The target is the bacterial DNA-binding protein YwzG.

Target sequence: MPKPKNDVLQGTLTLLVLRALEAAGPLHGYAITSHIQRVSADLLRVEEGSLYPALHRMEDEGWLRSAWGTTEKNRQARFYSLTAEGRRQLGVERESWARLTKGVGRALRYT

Starting nanobody, numbered sequentially along the chain: EVQLLESGGGLVQAGDSLRLSCAASGRTFGIYTMGWFRQAPGKEREFVAAINWSGGSTYYADSVKGRFTISRDNAKNTVYLQMNSLKPEDTAIYYCAAGNFRNDYFIRDPQWYEYWGQGTQVTVSS

Structure prediction before any mutation:
Amino acid sequence: MPKPKNDVLQGTLTLLVLRALEAAGPLHGYAITSHIQRVSADLLRVEEGSLYPALHRMEDEGWLRSAWGTTEKNRQARFYSLTAEGRRQLGVERESWARLTKGVGRALRYT
Amino acid sequence: EVQLLESGGGLVQAGDSLRLSCAASGRTFGIYTMGWFRQAPGKEREFVAAINWSGGSTYYADSVKGRFTISRDNAKNTVYLQMNSLKPEDTAIYYCAAGNFRNDYFIRDPQWYEYWGQGTQVTVSS
Repeated sequence: MPKPKNDVLQGTLTLLVLRALEAAGPLHGYAITSHIQRVSADLLRVEEGSLYPALHRMEDEGWLRSAWGTTEKNRQARFYSLTAEGRRQLGVERESWARLTKGVGRALRYT
Repeated sequence: EVQLLESGGGLVQAGDSLRLSCAASGRTFGIYTMGWFRQAPGKEREFVAAINWSGGSTYYADSVKGRFTISRDNAKNTVYLQMNSLKPEDTAIYYCAAGNFRNDYFIRDPQWYEYWGQGTQVTVSS
């Protein structure tokens, strides 16, 4: 049987984007998805249809800022970086993820 | 959160040296690339120097290369700008800035630095 598609759940996408920008920003959109795929050893993939709406929402929340810039290959792209508010939100998202994974782990071990 | 406070500015004569310091408050100083920018009256803020978060790479504006040296001391949460052979053209308010850079592509661009100090005046007389 083919494996399920490894699409990132919406609830985790915010966490992963914030972390990618903390670790390697400023990044354009393709660089963000490439980073997530690489650091997860290809276990996670982010579809373009999920990424850009999330980037828009996160910028509206004030967690990211963006500007046009030129890539290393001399092409224009929109680059995103983490704001101070985004850094605070990353902390919130980390704690939320920790609670979720602890809860799921307990549920999966219940006999 | 980081707060930045510059010191070491003053009035000197051409050819003199000054050392600027920028003290940072906060537990996460070592994650930031640190930069110095300056603004002369009637001009836009311009890049002077930067040192990446690890201290492994330094960057300078052409106008100061060979005369200015940036360094950092993560144990003291401080970045320095050693300014030698000062010229009247170096007269400006000097600002310390911090940004989260892991790639250095935009290191000269002030819009990507998220924290700024209040500035320290450097005046170089004839």

All structures, and all judgments of whether binding rose, fell or held, were computed rather than measured.

## Round 1: N103Y+R108P

In the binder's CDR3, N103 hydrogen-bonded to the backbone of target P26, while R108 had no steady contact. With N103Y+R108P, the binder was predicted to grip more loosely than the starting sequence, which remained the working design. No reliable pose emerged, so the lost amide and proline's backbone restriction were only possible causes.

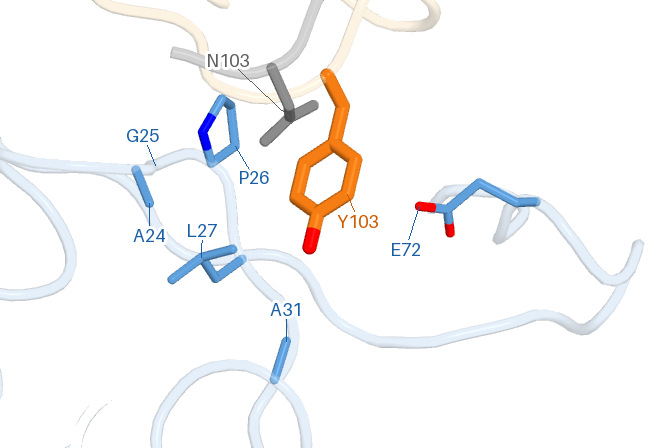
N103Y overlaid on the earlier pose near target P26 and L27, with the old side chain gray, the new one orange and target residues blue. Dashes in these pictures mark polar contacts in a single prediction; the description keeps to bonds found in a majority of the models.

## Round 2: F101M+R102Y

CDR3 residue F101 rested on target P26, and its neighbor R102 on target A23 and A24. For F101M+R102Y, the predicted result was a loss of binding. The variant could not be placed confidently; flexible methionine may have covered the proline less well than a flat ring.

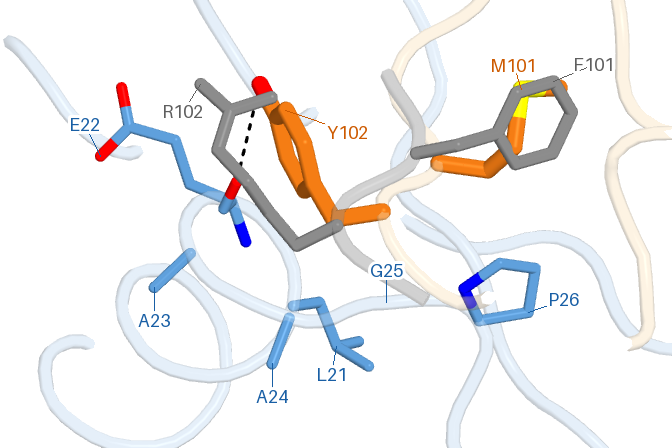
F101M+R102Y beside target L21 through P26.

## Round 3: R102V+W112Y

R102 lay against the target's two alanines. W112, also in CDR3, covered target P26, S66, A67, F79 and S81, and its backbone hydrogen-bonded to target R65. For predicted binding, R102V+W112Y was detrimental. The new contacts were uncertain, but either smaller side chain might have left packing gaps.

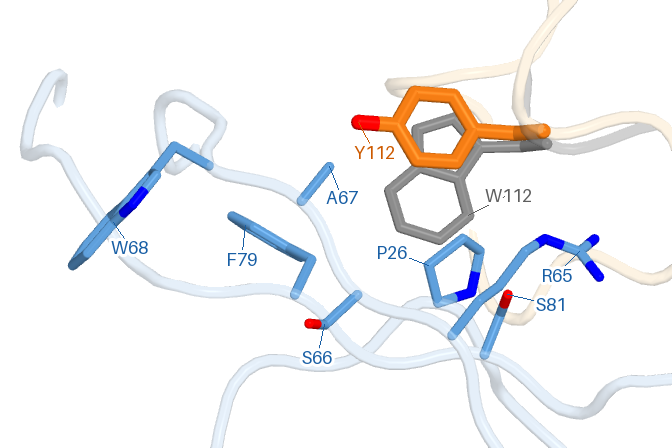
W112Y overlaid on the earlier pose among target P26, R65, F79 and S81.

## Round 4: N103T+Y115D

N103T+Y115D changed the asparagine bonded to target P26 and a CDR3 tyrosine that grazed target A84 and R87. Computed binding was weaker, with no dependable pose. Threonine may have been too short to preserve the hydrogen bond.

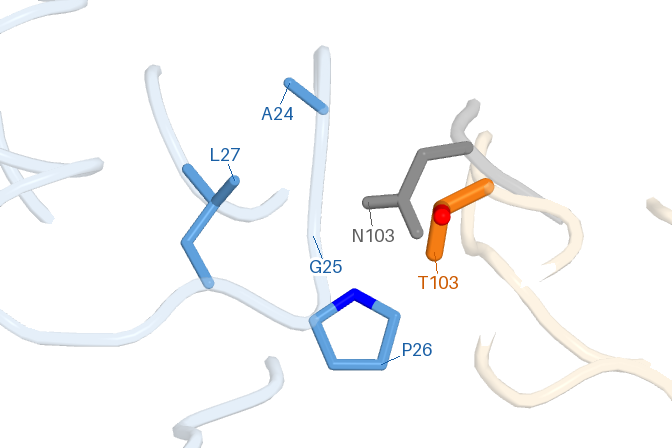
N103T overlaid on the earlier pose near target A24 through L27.

## Round 5: F101D+N103H

Both old residues engaged target P26, F101 by packing and N103 by hydrogen bonding. When F101D+N103H was modeled, the complex was destabilized and its geometry became unclear. Charged aspartate would plausibly suit proline's nonpolar ring poorly, though the histidine could also have contributed.

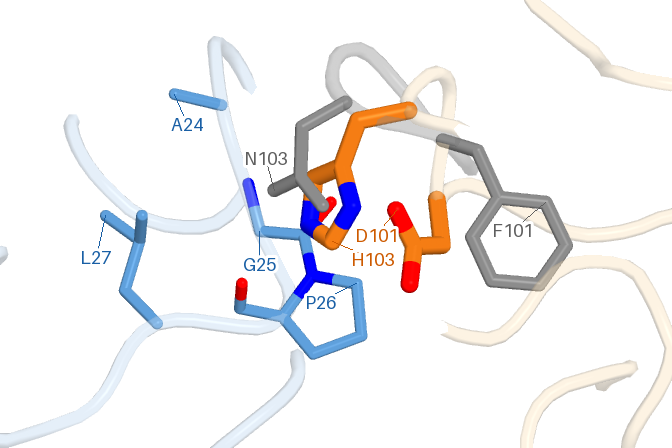
F101D+N103H overlaid on the earlier pose around target G25 and P26.

## Round 6: W112V+E114S

W112 covered the patch around target F79, and CDR3 residue E114 formed a salt bridge with target R87. W112V+E114S was predicted to reduce affinity. No trustworthy pose resulted, but giving up both an aromatic ring and a charge pair was a likely cost.

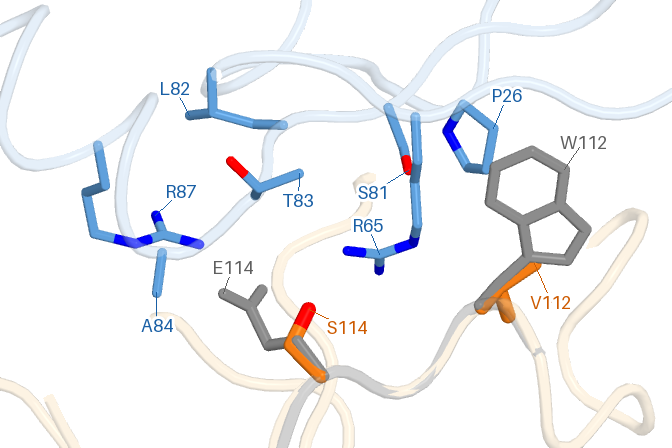
W112V+E114S overlaid on the earlier pose near target R65, S81 and R87.

## Round 7: R102T+W112L

R102 touched target A23 and A24, and W112 the surface around target F79. Once R102T+W112L was made, the binder was expected to hold on more loosely than the working design. Its placement was unresolved. Leucine is hydrophobic but lacks a flat face, which may have mattered here.

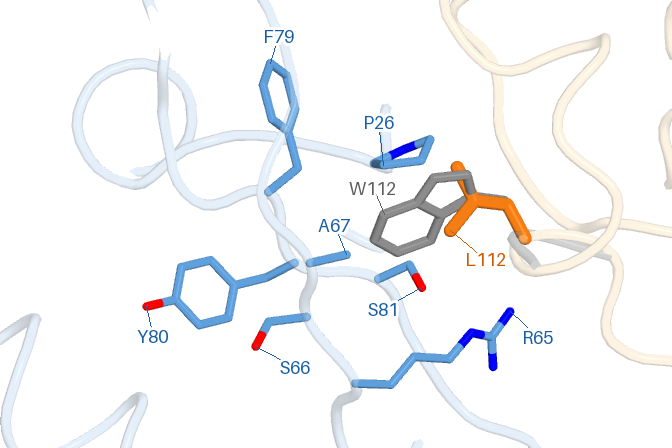
W112L overlaid on the earlier pose against target P26, A67 and F79.

## Round 8: Y32I+Y113W

Y32 in CDR1 only brushed target R87, as Y113 in CDR3 did target R65. The binding prediction for Y32I+Y113W showed a loss, with no reliable pose. Such marginal contacts did not explain the result.

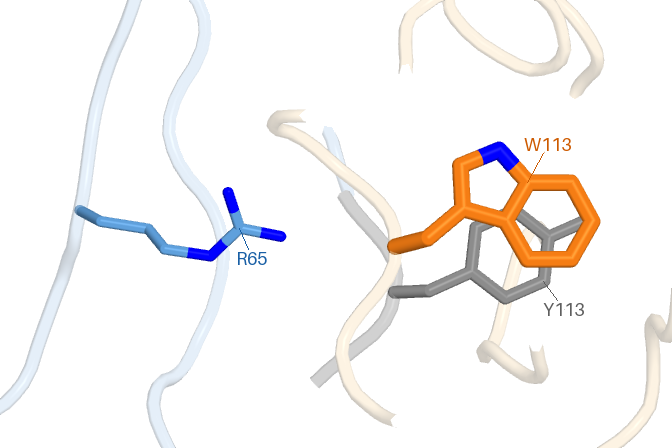
Y113W beside target R65.

## Round 9: W112F+E114D

The working design was still the original, with W112 on the target's F79 patch and E114 paired with target R87. As far as predicted binding went, W112F+E114D was beneficial, and both replacements were carried forward.

F112 lay against target R65, A67 and S81. D114 formed a salt bridge with target R65 and touched target T83 and A84. Elsewhere, binder N100 gained a hydrogen bond to the backbone of target L21, and binder Y105 reached target P26 and F79. Keeping the ring and the charge in smaller side chains may have let the loop settle better, although neither replacement was tested alone.

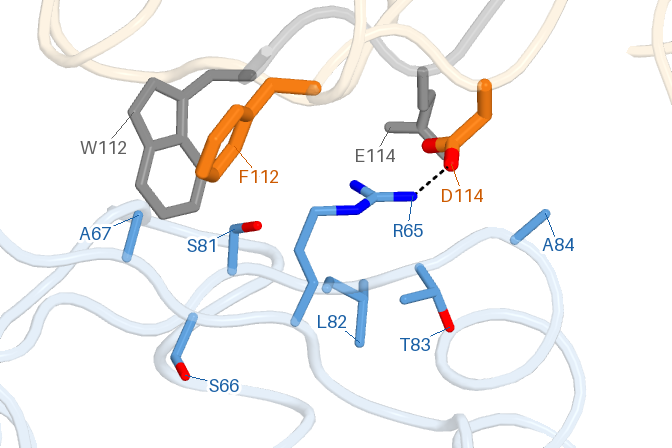
W112F+E114D with target R65, A67, S81, T83 and A84.

## Round 10: R102P+N103Y

In the new working design, R102 touched target A23 and A24, shared a backbone hydrogen bond with target G25, and sat near the like-charged target R87. N103 bonded to the backbone of target A24 and P26. Computed binding for R102P+N103Y was far weaker, with no clear pose. Proline lacks a backbone NH and tyrosine lacks asparagine's amide, so this network may have come apart.

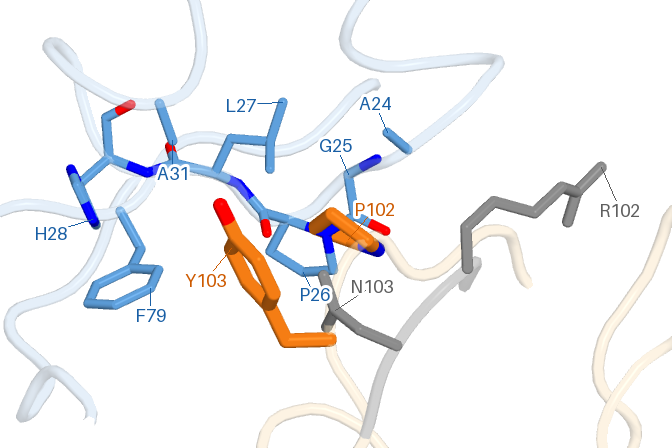
R102P+N103Y overlaid on the earlier pose near target A24 through H28.

## Round 11: R108P+Q111R

R108 had no lasting partner, while the backbone of CDR3 residue Q111 hydrogen-bonded to target R65. Modeling R108P+Q111R greatly destabilized the complex and left its arrangement uncertain. In this working design, the loop may not have accommodated a stiffer backbone together with a longer, charged side chain.

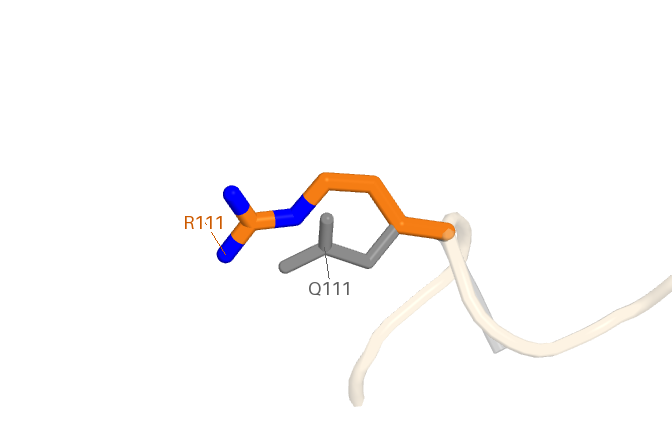
Q111R overlaid on the earlier pose, with no target residue close enough to draw.

## Round 12: N100L+N103Y

CDR3 residue N100 hydrogen-bonded to target R87 and the backbone of target L21, and N103 to the backbone of target A24 and P26. N100L+N103Y sharply reduced predicted affinity. New contacts could not be assigned, but removing both amides probably cost this pose its polar anchors.

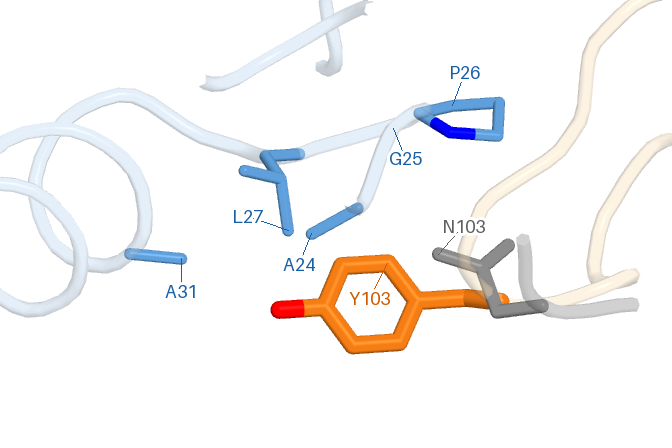
N103Y overlaid on the earlier pose near target A24, P26 and L27.

## Round 13: F106P+D114L

F106 in CDR3 contacted target P26, A67, W68 and F79, and D114 paired with target R65. With F106P+D114L, the predicted grip was far looser, and no convincing pose remained. Lost aromatic packing, a constrained backbone and the missing salt bridge were all plausible causes.

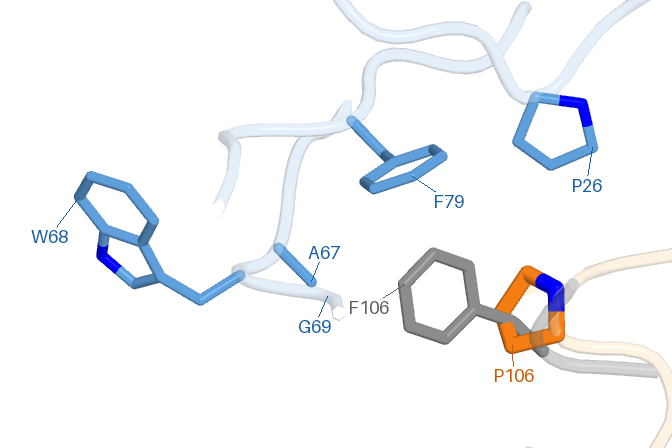
F106P overlaid on the earlier pose among target P26, A67, W68 and F79.

## Round 14: N103Y+R108P

The pair from round 1 returned, now on top of W112F+E114D. N103 was bonded to the backbone of target A24 and P26, and R108 still lacked a steady contact. The predicted result for N103Y+R108P was a gain in binding, and the variant became the working design.

The pose shifted. Y103 settled against target L27, and P108 grazed target W68 and G69. Binder Y105 gained contacts with target L27, H28 and T71, while binder N100 lost its hydrogen bonds and binder R102 left target A23. The replacements at 112 and 114 apparently allowed an arrangement in which new packing outweighed those losses.

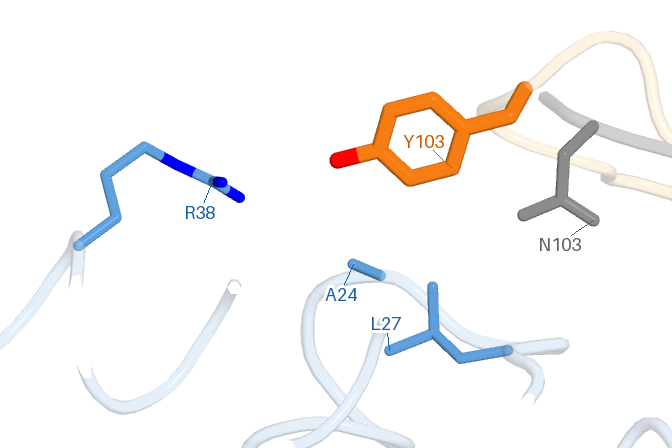
N103Y near target A24, L27 and R38, with the old binder overlaid on the new pose.

## Round 15: R102P+Q111R

After the shift, R102 touched only target A24, and Q111 scarcely reached target R65. R102P+Q111R was beneficial for predicted binding, and both replacements joined the working design.

P102 fitted against target G25 and P26. R111 lay along target R65 despite their like charges and hydrogen-bonded to the backbone of target S66. Binder Y105 added a hydrogen bond to target H28. Both replacements had appeared in losing pairs, in rounds 10 and 11. The shifted pose may have made the difference, since position 102 no longer had a backbone hydrogen bond to lose.

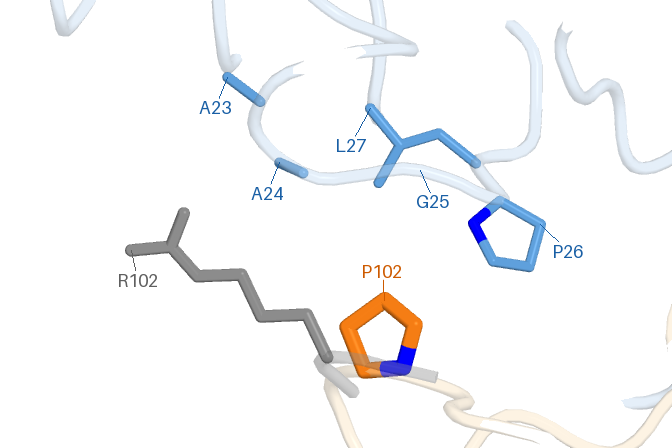
R102P beside target A24, G25 and P26.

## Round 16: D104S+F106E

CDR3 residue D104 skimmed target T70, T71 and E72, while F106 rested on target T70 and shared a backbone hydrogen bond with it. The calculation for D104S+F106E gave much weaker binding and no dependable pose, so neither replacement was kept. Glutamate may have replaced the ring's packing poorly, though D104 could also have helped shape the loop.

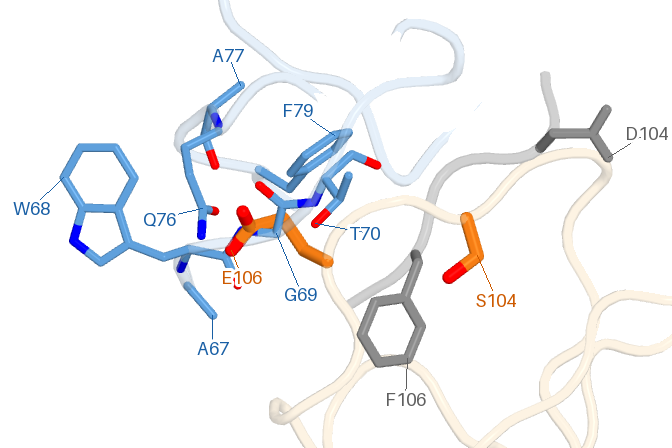
D104S+F106E overlaid on the earlier pose near target W68, T70 and F79.

## What the predictions favor

The best design came from round 15 and was predicted to bind far better than the start, with a confidently modeled interface. It carried R102P+N103Y+R108P+Q111R+W112F+E114D.

Final sequence: EVQLLESGGGLVQAGDSLRLSCAASGRTFGIYTMGWFRQAPGKEREFVAAINWSGGSTYYADSVKGRFTISRDNAKNTVYLQMNSLKPEDTAIYYCAAGNFPYDYFIPDPRFYDYWGQGTQVTVSS

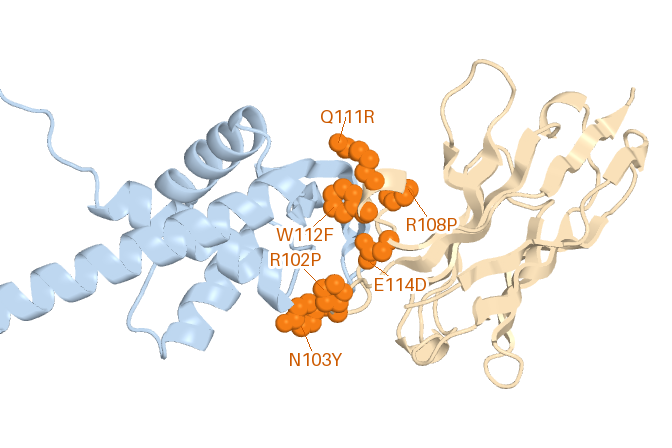
The final complex, with the target pale blue, the binder pale orange and the changed side chains as orange spheres.

The predictions favor a CDR3 that surrounds target P26 and F79 with nonpolar side chains. Binder F101 and P102 met that proline, while I107 and F112 reached both residues. Tyrosines at binder positions 103 and 105 covered target L27, with Y105 also hydrogen-bonding to target H28. Binder F106 held target T70, D109 touched target A67, and the long side chain of R111 lay by target R65 and S66. Phenylalanine at 112 was favored together with aspartate at 114.

The predictions argue against removing the rings at binder positions 101, 106 and 112 or the acid at 114, although every such test included a second replacement. They also caution against judging a replacement outside its context: Y103 and P108 were favored only once F112 and D114 were present, and P102 and R111 only after the pose had shifted.